The binder covers an arginine-rich face of a class IV adenylate cyclase from Chloroflexota, made of neighbouring strands, a short loop and one side of a helix. The target sequence may represent just one domain of the protein.

Target sequence: MGDWRRNREIKRYCPDFRPVRRVLRTLGARRVGVKRQTDTYYPVAAGRLKLREEGGGRSLIAYTDAYSGGLRAVRYRVADAQDHAIGALLAEALGVTAVVRKRREVWRGGRVLFNLDRIEGVGQVFEAEIALAAAGDGQAEGERLLALLAPHLGAAIEGSNEDLATPL

Starting design, an 87-residue minibinder: GLEEEYARLMELIAKYGIDDPEIKKMIEDYYNNGGTEAEYEKLMNKLLKKVDGDDDAFDELFKAGFDFVAAADKYFKALRRAQAQSQ

Predicted structure:
Amino acid sequence: MGDWRRNREIKRYCPDFRPVRRVLRTLGARRVGVKRQTDTYYPVAAGRLKLREEGGGRSLIAYTDAYSGGLRAVRYRVADAQDHAIGALLAEALGVTAVVRKRREVWRGGRVLFNLDRIEGVGQVFEAEIALAAAGDGQAEGERLLALLAPHLGAAIEGSNEDLATPL
Amino acid sequence: GLEEEYARLMELIAKYGIDDPEIKKMIEDYYNNGGTEAEYEKLMNKLLKKVDGDDDAFDELFKAGFDFVAAADKYFKALRRAQAQSQ
Repeated sequence: MGDWRRNREIKRYCPDFRPVRRVLRTLGARRVGVKRQTDTYYPVAAGRLKLREEGGGRSLIAYTDAYSGGLRAVRYRVADAQDHAIGALLAEALGVTAVVRKRREVWRGGRVLFNLDRIEGVGQVFEAEIALAAAGDGQAEGERLLALLAPHLGAAIEGSNEDLATPL
Repeated sequence: GLEEEYARLMELIAKYGIDDPEIKKMIEDYYNNGGTEAEYEKLMNKLLKKVDGDDDAFDELFKAGFDFVAAADKYFKALRRAQAQSQ
């Protein structure tokens, strides 16, 4: 179990990834891979809790998100969840608020990860995740990235994929 | 179904001149037996690396590969469920 981590994030609908990829290449970012992810969300008293299943295994992720200054502030923690019983136990004890299935194209530029996501039942979503050190809030870097990318992005998504998913 | 998605994926592989025996074997293994999330991720990353500089080819193959694997996952999950119930 790791320490809490913080990201400053852009999250927007993105109907066409091609011009976004051109901007990413100009910034010196490189495509690092693709993933398929299934995120199962559980109702909890504070923040959000999800089980992520992907090629690298299973993780339980707790996080808070807030929208401020045109960007998202995310604080999260990740625990290993390899025991196959964890998902069923959580579903039985808490219920499930949403299941989000997506295919994710990942790019990297320095400390920033860019996700070009195709989310079932939702559409295409762009994210930039600026990993924050102990100090700093990433606002200036996030604003700069948004200014470069916004001509190719759609509406801002202030919440989480849980909020976008079709209710169960 | 699975046969249709397999045929479409193989058609696109031929279209983009992807001649890699390991990729072909990975696809055949997935078609015949299914696979894990780790195996899906390995296949797709190896496949898409071949067209990394061609965004149109990348998008077509990403969709076709995803659809193929989803169809295989659905088919083999149903098959295993049916086999377990018949015992």

On the target, the strands present R31, V34, K35, R36, R103, E105 and R118, the loop holds G55, and the helix adds R18, R21 and R25. The binder meets this surface with its third and fourth helices and the loop between them.

All structures and changes in binding described here come from a computer model's assessment of predicted interfaces, not from experiment. Each round makes one substitution in the binder and compares the result with the parent sequence, the best design up to that point.

## Round 1: D59E

D59E, in the binder's fourth helix, leaves predicted binding about the same. Aspartate forms salt bridges with the target's R21 and R118 while sitting near the like-charged E105. The longer glutamate keeps both bridges and avoids E105, and binder F62 and F66 pick up contacts, all without a net gain. Either acid seems to serve, and the parent sequence keeps D59.

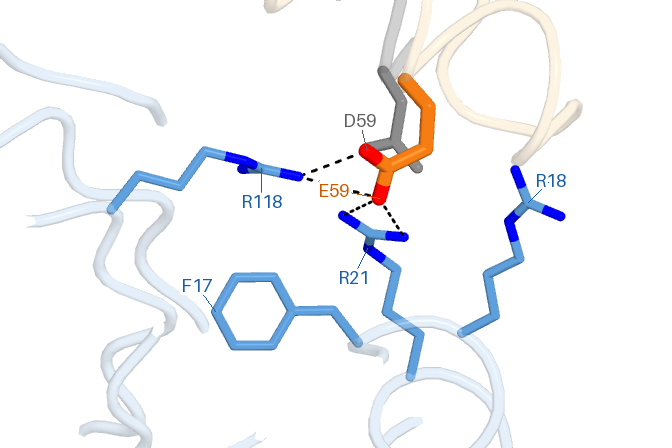
D59E with target F17, R18, R21 and R118; in the close-ups the old side chain is gray, the new one orange and the target's residues blue. Here and below, any dashes link polar atoms that lie close in one sampled model; the description keeps to bonds found in a majority of the models.

## Round 2: N45K

With N45K in the third helix, the design is a far poorer predicted binder. Asparagine hydrogen-bonds to the backbone of target V34, whereas lysine only grazes V32. A short amide suits an exposed strand backbone, and trading it for a long, positive side chain beside a positive surface probably costs twice over. N45 stays.

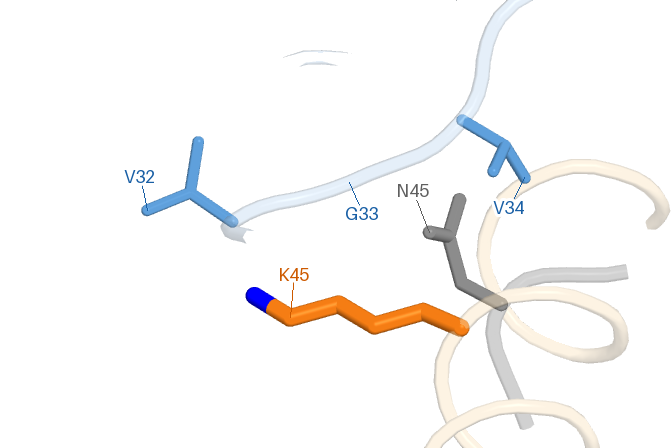
N45K beside target V32, G33 and V34.

## Round 3: D52W

D52W, in the loop between the third and fourth helices, gives a much poorer predicted binder. Aspartate holds target R31 through both a backbone hydrogen bond and a salt bridge. With tryptophan the binder docks differently, and the ring lies against target R101, K102, R118, I119 and E120. The grip on R31 may help fix the original orientation, and D52 is retained.

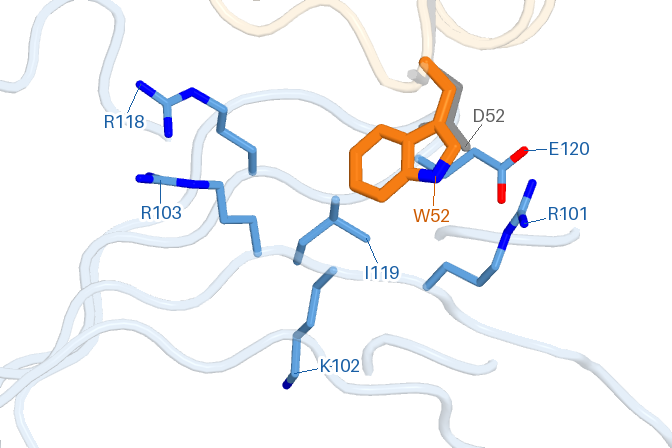
D52W, with the old binder laid onto the new pose, near target R101, K102, R103, R118, I119 and E120.

## Round 4: F66L

A poorer predicted binder results from F66L in the fourth helix. Phenylalanine rests against target R36 and R103, but leucine reaches only R103, and binder F62 loses its own contact with that arginine. Arginines offer long carbon chains and flat charged ends, which a ring probably covers better than leucine does. The substitution is dropped.

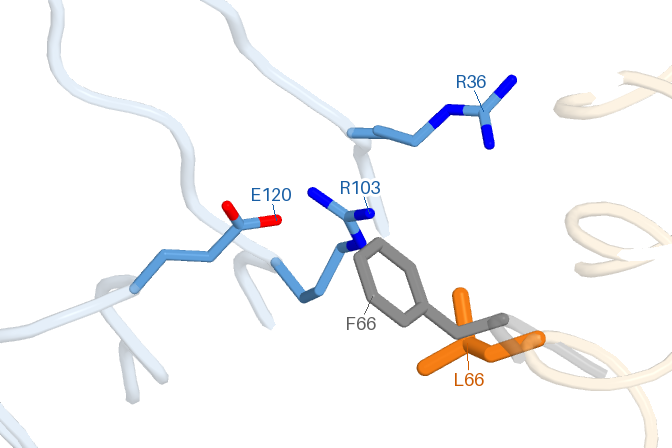
F66L with target R36, R103 and E120.

## Round 5: L48I

L48I, in the third helix, makes the design a poorer predicted binder. Both side chains touch target V34, and binder F58 even adds contacts with R21 and V34, so the contacts do not explain the decline. Isoleucine branches closer to the backbone and may sit less comfortably in this particular helix. The parent sequence keeps leucine.

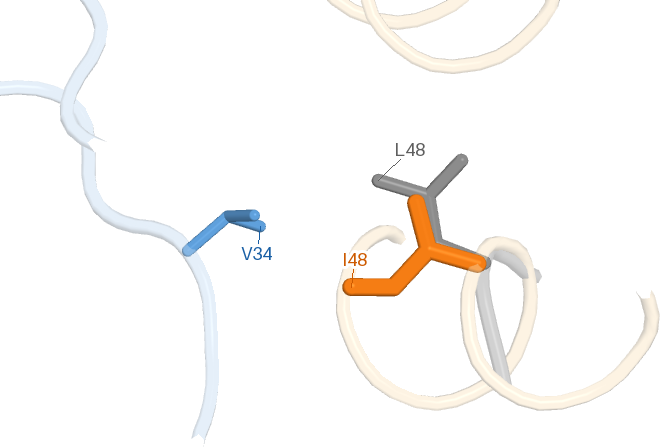
L48I next to target V34.

## Round 6: A70Y

Predicted binding is essentially unchanged by A70Y in the fourth helix. Alanine only brushes target R36, and the much larger tyrosine does no more. The position appears to lie at the margin of the interface, with room for a ring but little for it to hold. A70 remains.

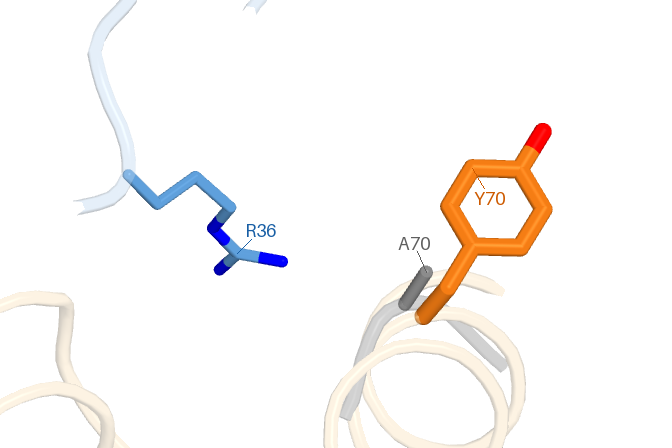
A70Y near target R36.

## Round 7: L48F

The L48F variant is a poorer predicted binder than the parent sequence. Leucine contacts target V34, while phenylalanine spreads over R31, G33 and V34, and binder F58, F62 and F66 gain contacts too. Touching more of the target is evidently not enough. Together with L48I, this suggests that shape matters here beyond hydrophobicity, and L48 is kept.

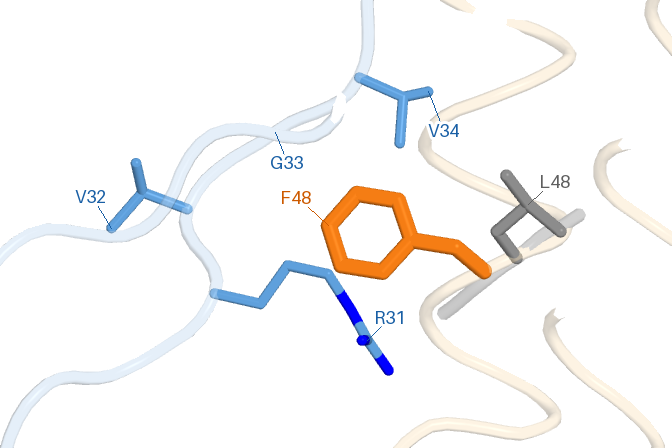
L48F against target R31, V32, G33 and V34.

## Round 8: F58M

F58M, in the fourth helix, yields a far poorer predicted binder. The phenylalanine ring lies against target R31 and E105, and methionine gives up both to touch R21. A flexible chain probably cannot replace a broad, rigid face in this spot. The parent sequence is unchanged.

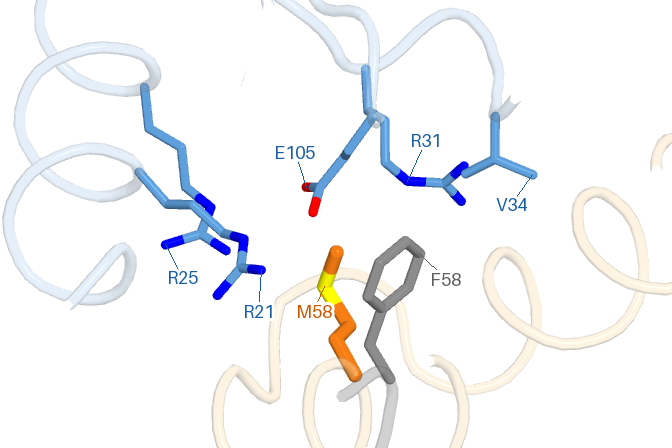
F58M among target R21, R25, R31, V34 and E105.

## Round 9: E37K

Reversing a charge in the third helix with E37K produces a much poorer predicted binder. Glutamate forms a salt bridge with target R36 and touches E54. Lysine contacts E53 and E54 but places its positive charge near R36. Swapping attraction for repulsion is the likely cause, and the nearby target acids do not appear to compensate. E37 stays.

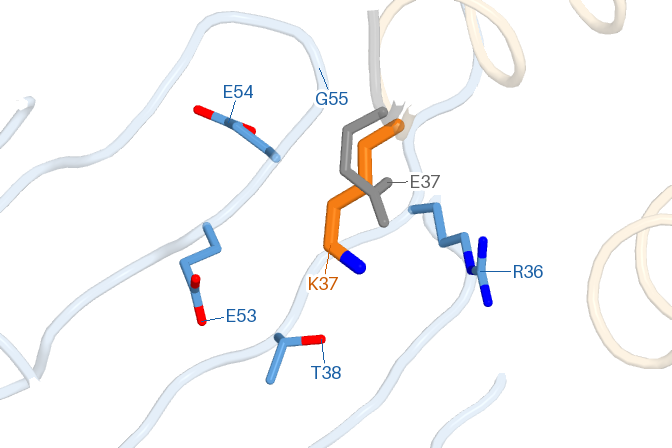
E37K with target R36, T38, E53, E54 and G55.

## Round 10: F58L

With F58L, the design is a far poorer predicted binder. Where phenylalanine sits on target R31 and E105, the leucine variant has no reliably modelled placement, so its contacts cannot be read. Like methionine, leucine is hydrophobic but not aromatic, which points to the ring's size or flatness as the useful feature. F58 is retained.

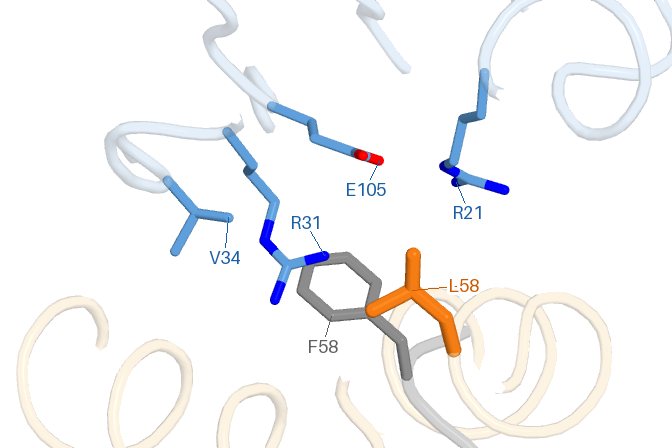
F58L with target R21, R31, V34 and E105.

## Round 11: V69I

V69I, in the fourth helix, makes a better predicted binder. Valine and isoleucine both barely reach target R36, but binder F62 now also contacts R118, and binder F66 adds V34 and K35. The extra carbon may help settle the helix against the strands. The same contacts appeared with D59E and brought no benefit, however, so they are not a full explanation. The V69I design becomes the parent sequence.

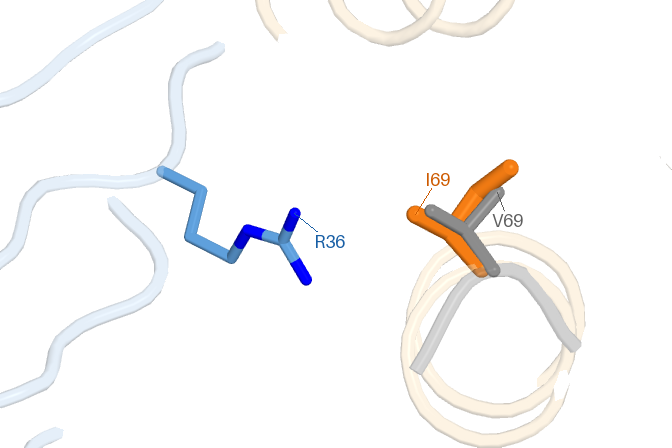
V69I near target R36.

## Round 12: D59A

Against the new parent sequence, D59A is a much poorer predicted binder. Aspartate bridges target R21 and R118, while alanine makes no lasting contact, and binder E37 and E41 lose contacts with E54 and K35, respectively. A salt bridge gained between binder D55 and target R31 does not make up for this. Since glutamate was tolerated, negative charge seems to matter more than exact length. D59 stays.

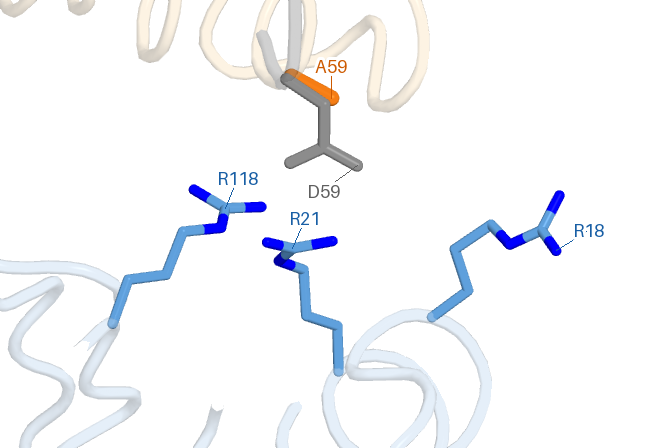
D59A with target R18, R21 and R118.

## Round 13: L48I

L48I, now on the V69I background, is neither a better nor a poorer predicted binder. Isoleucine again keeps the contact with target V34. Binder F58 gains V34 and F62 gains R104, while E41 loses K35. These shifts do not show why the earlier penalty disappears, but the effect of a substitution can depend on the rest of the sequence. Leucine remains in place.

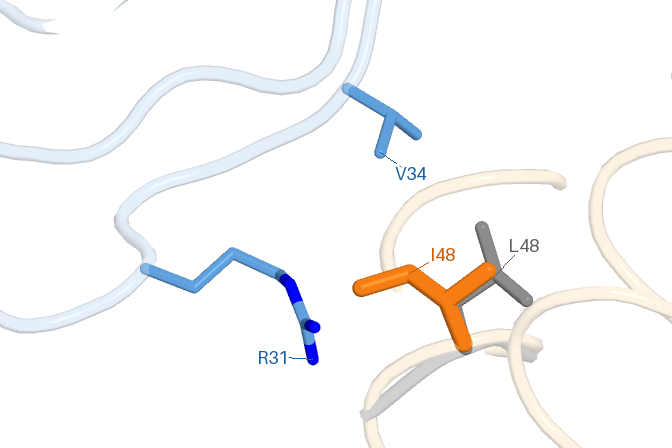
L48I beside target R31 and V34.

## Round 14: F66W

A better predicted binder comes from F66W. In the parent sequence, phenylalanine already contacts target V34, K35, R36 and R103, and tryptophan touches the same set, while binder E37 loses its contact with E54. The larger ring system plausibly covers these side chains more fully, which fits the decline seen with the smaller leucine. F66W joins V69I in the parent sequence.

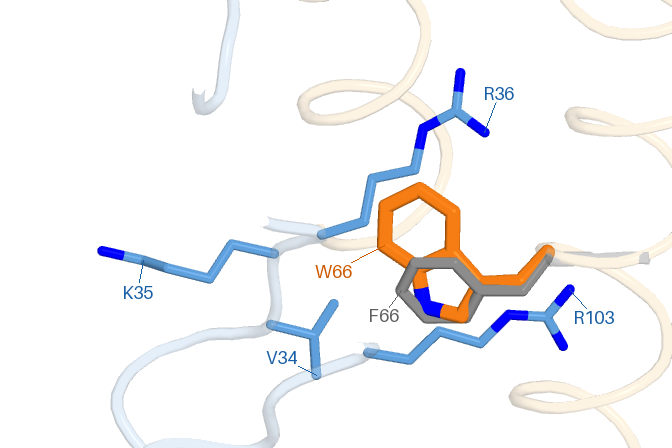
F66W against target V34, K35, R36 and R103.

## Round 15: W66D

W66D turns the design into a poorer predicted binder. Aspartate forms a salt bridge with target R103 but abandons V34, K35 and R36, and neighbouring binder D67 loses its own bridge to R103. The new acid thus seems only to take over an existing pairing while sacrificing the ring's coverage. Even among positive residues, an acid is not always the best partner, and W66 is kept.

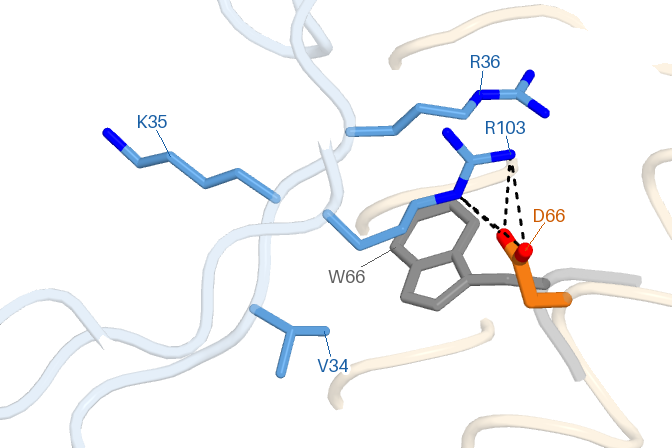
W66D with target V34, K35, R36 and R103.

## Round 16: K63L

K63L, in the fourth helix, makes no real difference to predicted binding. Lysine only skims target R103, and leucine rests against R118 instead. Removing a positive charge near arginines might be expected to help, but this position seems to contribute little with either side chain. The parent sequence keeps K63.

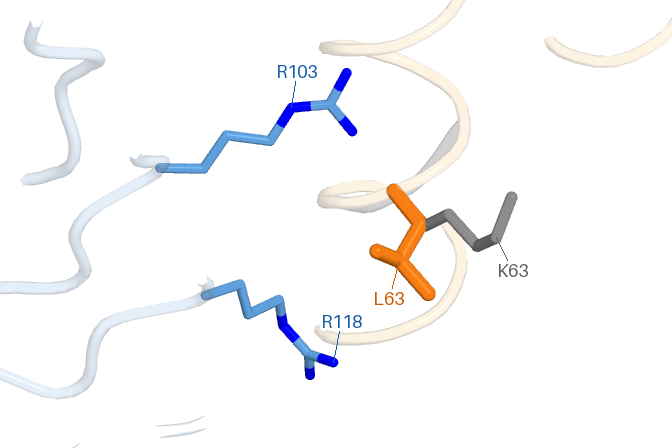
K63L near target R103 and R118.

## Round 17: F58D

The F58D variant is a far poorer predicted binder. The ring that lay on target R31 and E105 is gone, and the complex cannot be modelled with confidence, leaving no new contacts to interpret. As with methionine and leucine, losing the aromatic face is the likely problem, and an acid might also be repelled by E105. F58 stays.

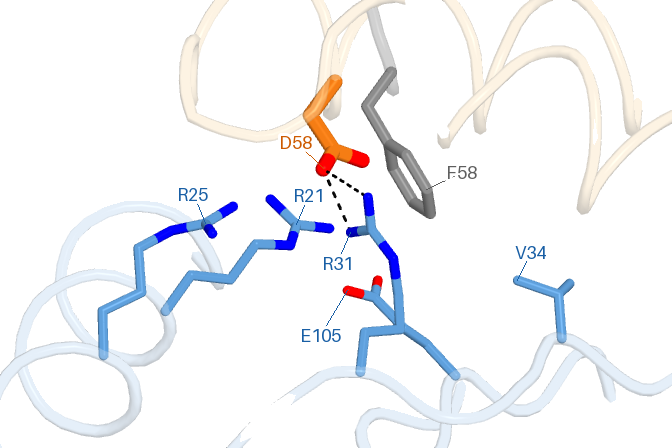
F58D among target R21, R25, R31, V34 and E105.

## The resulting design

The best design carries V69I and F66W. It is a far better predicted binder than the starting design, and its interface is modelled with confidence.

Final sequence: GLEEEYARLMELIAKYGIDDPEIKKMIEDYYNNGGTEAEYEKLMNKLLKKVDGDDDAFDELFKAGWDFIAAADKYFKALRRAQAQSQ

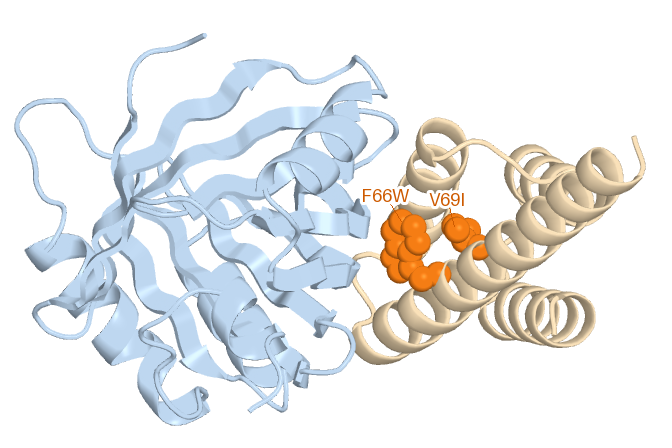
The whole final complex, with the target pale blue, the binder pale orange and the side chains that differ from the start as orange spheres.

## What this target wants from a binder

The predictions favor aromatic side chains lying across the target's strands, surrounded by acids that pair with its arginines. Binder position 58 does best with phenylalanine against target R31 and E105. Position 66 prefers a large ring over target V34, K35, R36 and R103, with tryptophan the best tried. Binder F62 also covers the strands, though it was never varied.

Among the polar positions, the predictions favor binder E37 for target R36, binder D52 for R31, and either acid at 59 for R21 and R118. Binder D55, D56, D67 and D73 form further salt bridges whose importance is untested. At target V34, the favored partners are binder N45 for the backbone hydrogen bond and L48 for packing. Isoleucine at 69 helps, perhaps indirectly, while the substitutions tried at 63 and 70 matter little.

The changes to avoid, by these predictions, are lysine at 37 or 45, loss of the acid at 52 or 59, non-aromatic residues at 58 or 66, and phenylalanine at 48.